# Nanobody design against an acetolactate synthase regulatory domain

A glycine lies in the middle of this site, where its lack of a side chain leaves room to approach a β-strand beside a helix. The target is an acetolactate synthase 3 regulatory subunit domain protein from Maricaulaceae. All structures and binding effects here, however plausible, are computed rather than measured.

Target: MTDTIEIAFRPAEGSVLRLIGLVERRGFEVRGLDLPAMRPDADARLKLSVRSREPGRSLETLGAQIARTHGVIGVQTRPAQAIAEGAS

Starting nanobody: QVQLVESGGGLVQAGGSLRLSCAASGFISSNSSSGWYRQAPGKEREFVAAINNFDGITYYADSVKGRFTISRDNAKNTVYLQMNSLKPEDTAVYYCAVANWYLGRGTGRYDYWGQGTQVTVSS

Structure prediction before any mutation:
């Protein structure tokens, strides 16, 4: 069961590593990563599957912190889907 | 999806004030952004103000700084634009917009738009 973060950003030297590092430093384990090929003149997208290492960490706070870093255009956070989504 | 309904527009004399409201129904992520845009006849839609719904950080177009204030009421799922010291050049249709993204500069691709509310400022 993992949370999802999608990041739209302008690529620069080291951007991907810095974004992953920020997530890890804020106490979230990166469990999966999807980065379509980046192009020099286009915005890029990084999708991370993450899990909080400790209870009480806010996915929304992490998203806000990511969104304010250099080169980030926007962040979409999606908490792990609870049983209620598929329970019918 | 998300439906947005603007209200509060009208006719006001220069120097006056209006408060626009934008009520949202449907799902809005806590990591989302709300904004106001405006479009005068014959002109392109232009950014006015935005607020990030999670932490309340705001952004304004230079032409409205110091005169307009964006705010929100999370309990009512409603965003407001307080417009003071109105000028004839503020005359436009004002549109509310929501993105289910935290937009780091307040501008960007908004996913949902209202139908607009007319603001007319007479001299």
């Amino acid at each position: 069961m993992t949370d999802t973060i999608e990041i739209a950003f302008r690529p620069a030297e080291g951007s991907v590593l810095r974004l992953i590092g920020l997530v890890e430093r804020r106490g979230f384990e990166v469990r999966g990563l999807d980065l379509p090929a980046m192009r020099p003149d286009a915005d890029a997208r990084l999708k991370l599957s993450v899990r909080s290492r400790e209870p009480g960490r806010s996915l929304e706070t992490l998203g806000a912190q990511i969104a304010r870093t250099h080169g980030v255009i926007g962040v979409q956070t999606r908490p792990a889907q609870a049983i209620a989504e598929g329970a019918s | 999806q998300v439906q947005l309904v603007e209200s509060g527009g009208g006719l006001v004399q220069a120097g006056g004030s209006l408060r626009l409201s934008c009520a949202a129904s449907g799902f809005i992520s806590s990591n989302s952004s709300s904004g106001w845009y405006r479009q005068a006849p014959g002109k392109e839609r232009e950014f006015v103000a935005a607020i990030n719904n999670f932490d309340g950080i705001t952004y304004y177009a230079d032409s409205v700084k110091g005169r307009f204030t964006i705010s929100r009421d999370n309990a009512k799922n409603t965003v407001y634009l307080q417009m003071n010291s109105l000028k004839p050049e503020d005359t436009a249709v004002y549109y509310c917009a929501v993105a289910n993204w935290y937009l780091g500069r307040g501008t960007g691709r908004y996913d949902y738009w209202g139908q607009g509310t007319q603001v007319t400022v007479s001299s």

Numbering runs sequentially along each chain, with no antibody scheme. Initially, the binder's CDR3 lies along the target strand, with W101 over that glycine, G74, and Y102 and G104 making backbone hydrogen bonds. CDR1 meets target E60 and T77, while CDR2 rests on the helix.

## 1. I28T/W101F

I28T/W101F comes out behind the starting design, the initial baseline, in the prediction. Binder I28 has no stable contact, but W101 covers target E6, R45, G74, V75 and Q76. The variant cannot be placed reliably. Phenylalanine may be too small for this patch, though an effect of I28T cannot be excluded.

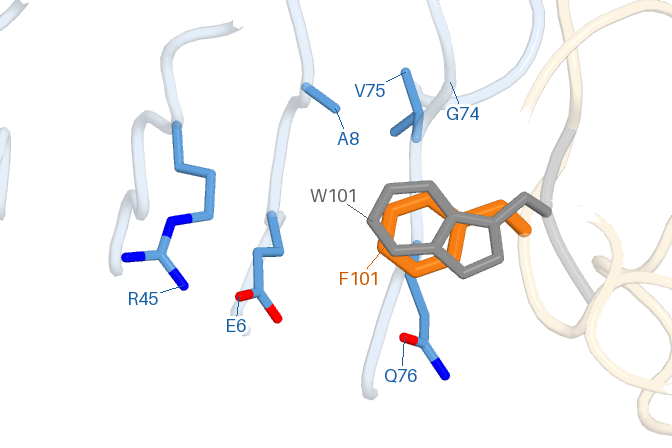
W101F, with the old side chain gray, the new one orange, and target residues including E6, R45 and G74 blue. Here and below, any dashes link polar atoms that lie close in one sampled model; the description keeps to bonds found in a majority of the models.

## 2. S29T/F54I

The prediction puts S29T/F54I far behind the baseline. Binder S29 only grazes target T77, whereas F54 lies against E60, T61 and A64 on the helix. No dependable pose emerges, and losing the flat ring is the likelier of the two causes.

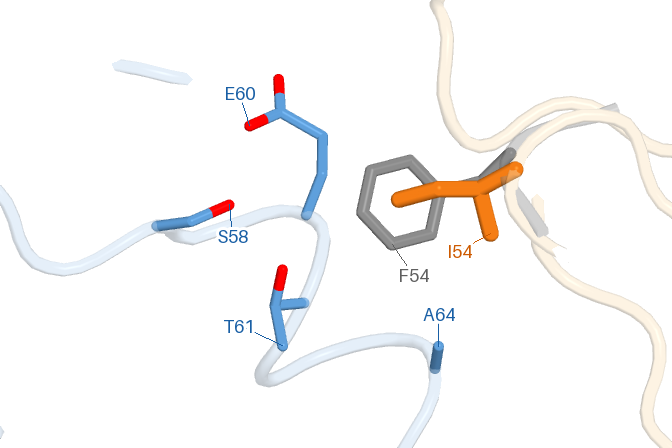
F54I beside target S58, E60, T61 and A64.

## 3. N31Y/L103I

N31Y/L103I falls behind in the prediction. Binder N31 hydrogen-bonds to target T77 and the E60 backbone, while L103 brushes I73 and G74. A bulky tyrosine probably cannot reproduce those bonds, but the variant's placement is too uncertain to tell.

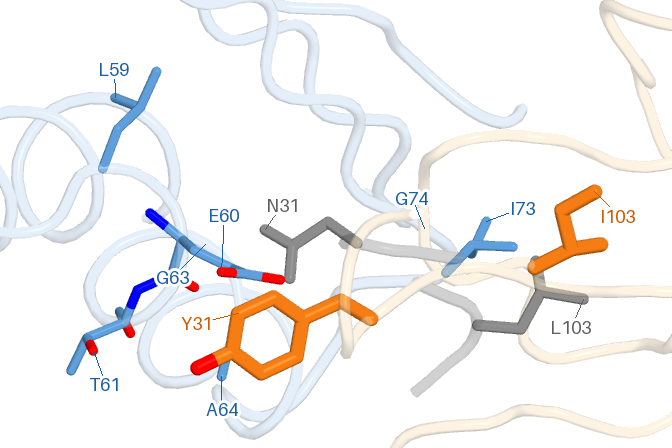
N31Y/L103I with target residues including E60, A64, I73 and G74.

## 4. S29L/Y102N

With S29L/Y102N, the design comes out behind in the prediction. Binder S29 is peripheral, but Y102 bridges helix and strand: it rests on target A64 and A67, hydrogen-bonds to R68 and pairs its backbone with V75. The new pose is unresolved. Asparagine could keep the backbone bond, but would likely cover the alanines poorly.

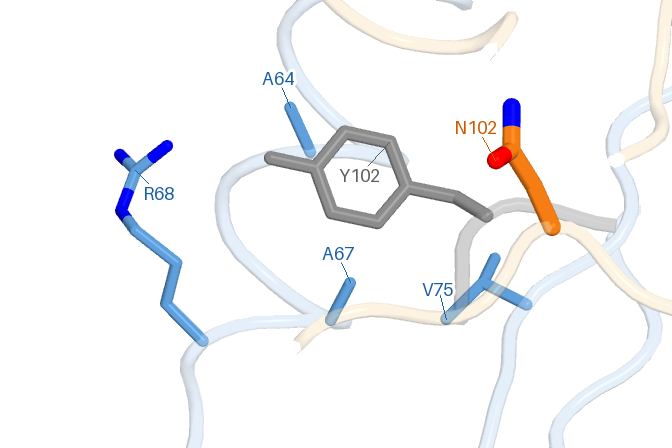
Y102N near target A64, A67, R68 and V75.

## 5. N100E/L103F

N100E/L103F comes out far ahead in the prediction and becomes the baseline. Binder E100 keeps the backbone hydrogen bond to target Q76, and F103 skims I73 and G74 just as leucine does. These contacts do not explain the gain, and neither CDR3 mutation can be credited alone.

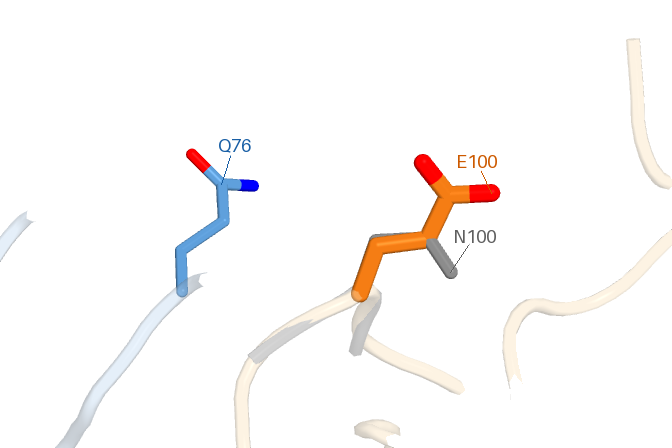
N100E next to target Q76.

## 6. G104P/R109W

Adding G104P/R109W moves the design ahead in the prediction, and both mutations are kept. Proline has no amide hydrogen, and binder position 104 trades its backbone bond with target I73 for packing against A67 and I73. Where binder R109 has no lasting contact, tryptophan reaches target A8 and I73, while W101 loses its contact with A8. The added nonpolar contact plausibly outweighs the lost bond, though each mutation's share is unknown.

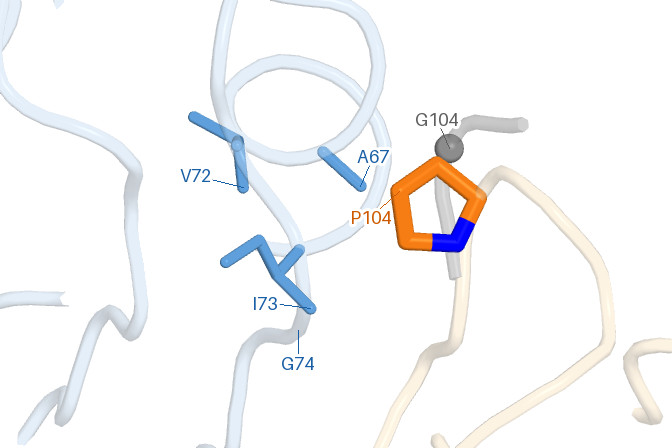
G104P among target A67, V72, I73 and G74.

## 7. P104L

On its own, P104L lands far behind in the prediction. With proline gone from target A67 and I73, the binder has no reliable pose. Leucine is also nonpolar, which suggests that proline's compact shape or its restraint of the loop is what matters.

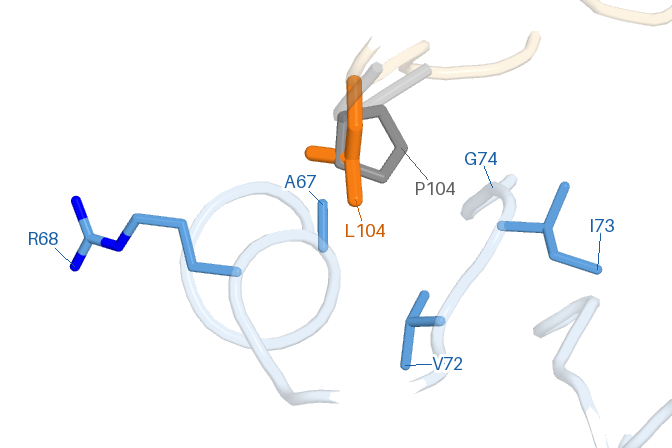
P104L with target A67, R68, V72, I73 and G74.

## 8. N31L

N31L comes out ahead in the prediction and joins the baseline. The binder's asparagine touches target E60 and hydrogen-bonds to T77. Leucine gives up that bond and settles between helix and strand, against E60, G63, A64, V75 and T77. Filling this partly nonpolar hollow appears to be worth more than the bond, even though binder Y102 loses contact with A64.

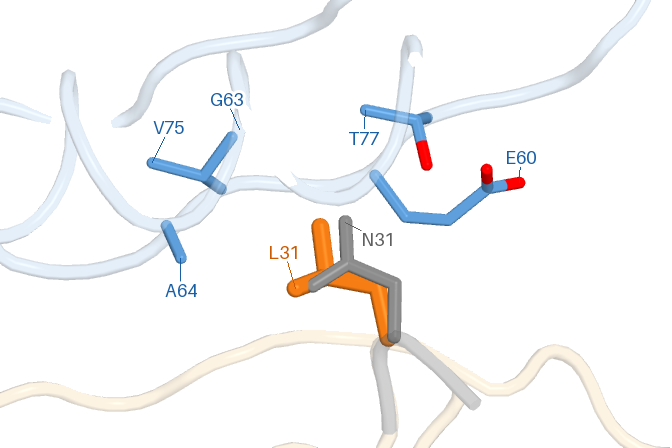
N31L among target E60, G63, A64, V75 and T77.

## 9. Y102F/F103H

The prediction leaves Y102F/F103H far behind. In the baseline, binder Y102 touches target A67 and pairs with the V75 backbone, and F103 now rests on G74. The variant removes a hydroxyl from one ring and makes the other smaller and more polar. Its pose is uncertain, and either change could be responsible.

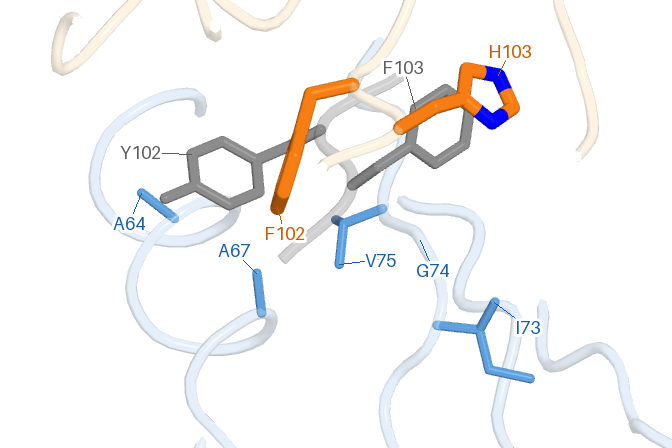
Y102F/F103H laid onto the baseline pose, with target A64, A67, I73, G74 and V75.

## 10. S29N/L31I

S29N/L31I also comes out far behind in the prediction. Neither new residue holds a steady contact, so leucine's packing between helix and strand is lost. CDR3 contacts shift too: binder E100 swaps its backbone bond to target Q76 for a side-chain bond and packing, and W101 regains A8. Isoleucine branches closer to the backbone and may fit the hollow poorly, although S29N could contribute.

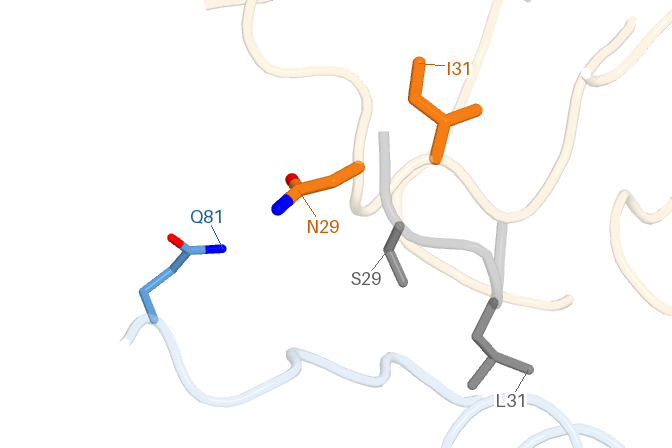
S29N/L31I with the baseline binder laid onto the new pose, showing target Q81.

## 11. S30N/Y102M

S30N/Y102M drops far behind in the prediction. Binder S30 now only brushes target E60, so the more obvious loss is the Y102 ring on A67. Flexible methionine may support the backbone pairing with V75 less well, but there is no trustworthy pose to check.

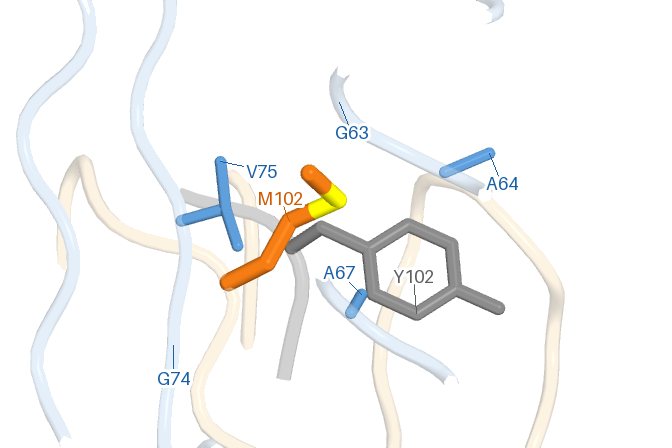
Y102M near target G63, A64, A67, G74 and V75.

## 12. F54K/Y102F

For F54K/Y102F, the predicted result is far behind the baseline, with no settled pose. Lysine might pair with target E60, but it removes the binder's ring from E60, T61 and A64. Y102F, over target A67, also occurs in variant 9, so the missing hydroxyl remains a suspect.

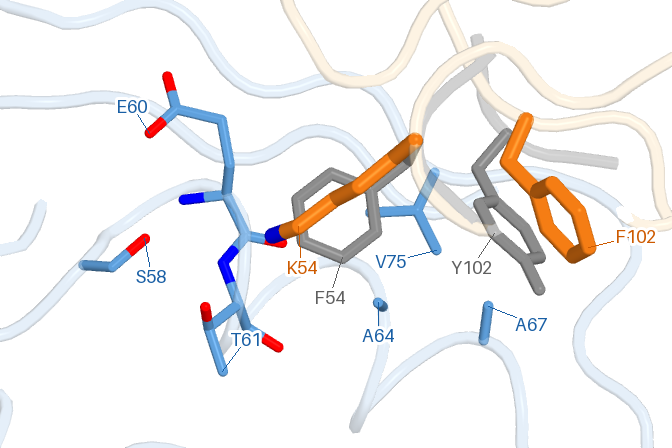
F54K/Y102F laid onto the baseline pose, with target residues including E60, A64 and A67.

## 13. S29D/W101R

S29D/W101R comes out far behind in the prediction and cannot be positioned with confidence. Binder S29 hardly meets target T77, so suspicion falls on losing W101's broad cover of the strand. Arginine could attract target E6, but would also bring positive charge near R45.

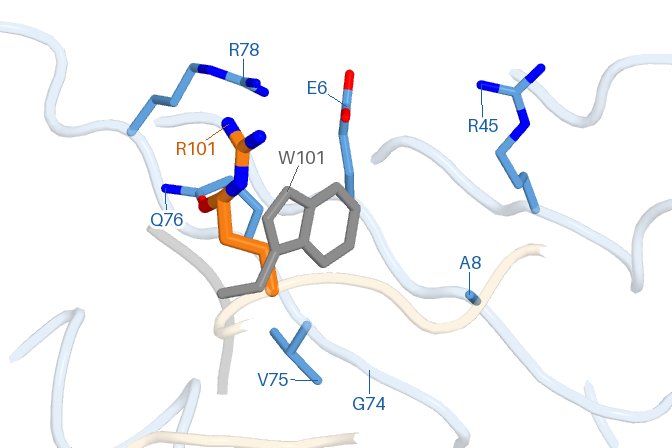
W101R with target residues including E6, R45, G74 and Q76.

## 14. L31Y/F54W

In the prediction, L31Y/F54W sits behind the baseline. Binder Y31 keeps most of leucine's contacts and adds hydrogen bonds to the target backbone at G63 and A64. W54 retains only E60, losing T61 and A64. The new bonds apparently do not offset the reduced helix packing, perhaps because the two larger rings crowd the site.

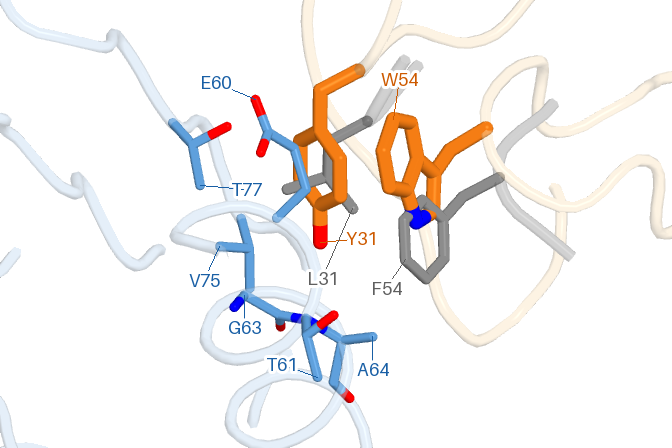
L31Y/F54W against target E60, T61, G63, A64, V75 and T77.

## 15. L31A/W101N

L31A/W101N puts the design far behind in the prediction, and its placement is unclear. Both binder side chains shrink, probably emptying the hollow by target G63 and uncovering the strand around G74. The two costs cannot be separated.

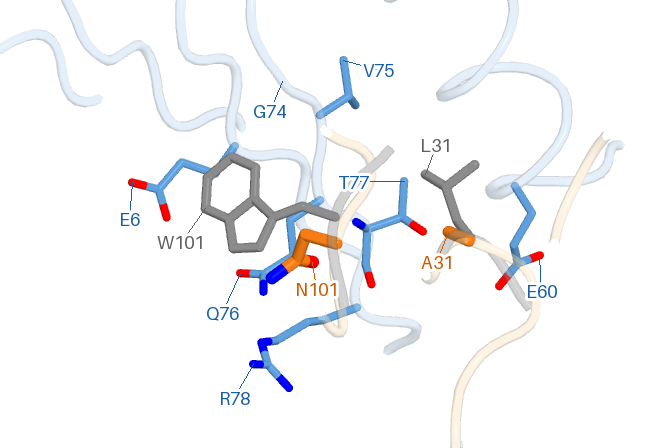
L31A/W101N laid onto the baseline pose, with target residues including E6, E60, G74 and T77.

## 16. F103W

The single mutation F103W comes out behind in the prediction. The larger ring touches target I73 as well as G74, but binder W109 loses I73 and picks up R45. The two tryptophans may compete for I73, so that one gains contact at the other's expense.

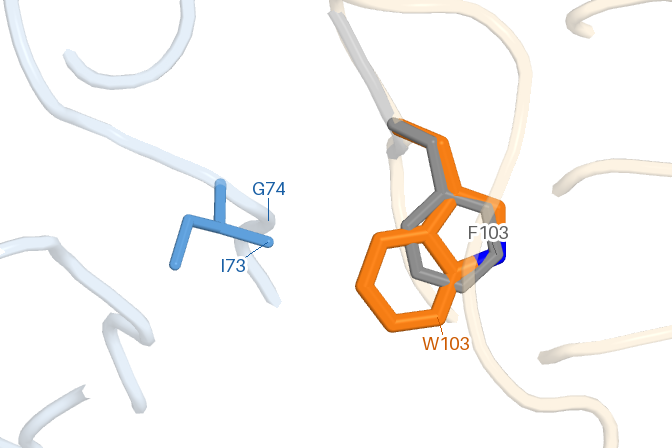
F103W beside target I73 and G74.

## 17. F54K/W109D

F54K/W109D falls far behind in the prediction, without a credible pose. Charged side chains replace the binder's rings on the target helix and on A8 and I73. Aspartate seems ill suited to that nonpolar pair, but F54K, shared with variant 12, may also be responsible.

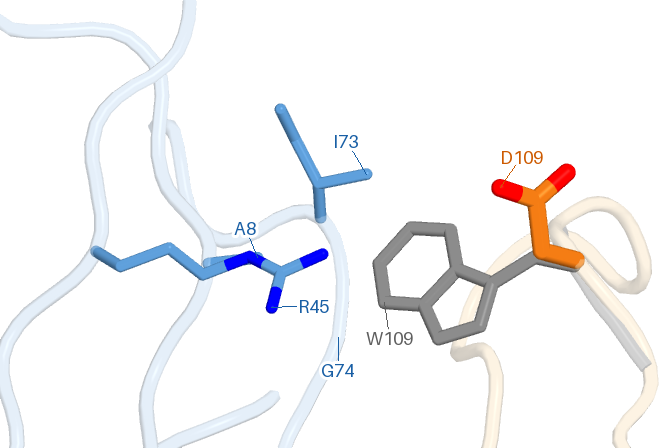
W109D laid onto the baseline pose, with target A8, R45, I73 and G74.

## The resulting design

Variant 8 is the best overall, carrying N31L/N100E/L103F/G104P/R109W. It comes out far ahead of the start in the prediction, with a confidently modelled interface.

Final nanobody: QVQLVESGGGLVQAGGSLRLSCAASGFISSLSSSGWYRQAPGKEREFVAAINNFDGITYYADSVKGRFTISRDNAKNTVYLQMNSLKPEDTAVYYCAVAEWYFPRGTGWYDYWGQGTQVTVSS

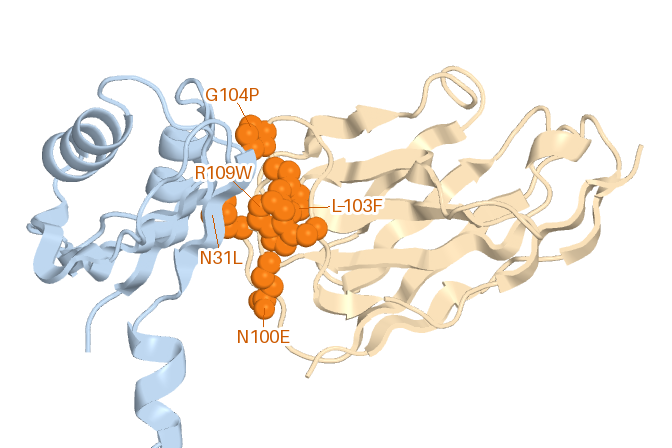
The final complex, with the target pale blue, the binder pale orange and side chains that differ from the start as orange spheres.

## What this target wants

The predictions favor closely fitted nonpolar side chains across the helix and strand, supported by backbone hydrogen bonds from binder E100 and Y102 to target Q76 and V75. On the helix side, they favor leucine at binder position 31 and phenylalanine at 54. In CDR3, they favor W101 over the strand, Y102 on target A67, F103 on G74, compact P104 against A67 and I73, and W109 on A8 and I73. Single mutations support L31 over asparagine, P104 over leucine and F103 over tryptophan. The other preferences, including glutamate at 100, rest on paired changes.

The predictions discourage replacing the interface rings with smaller or charged residues. Extra bulk at 103, or at 31 and 54 together, also fares worse, and even conservative swaps such as L31I and Y102F appear only in variants that come out far behind.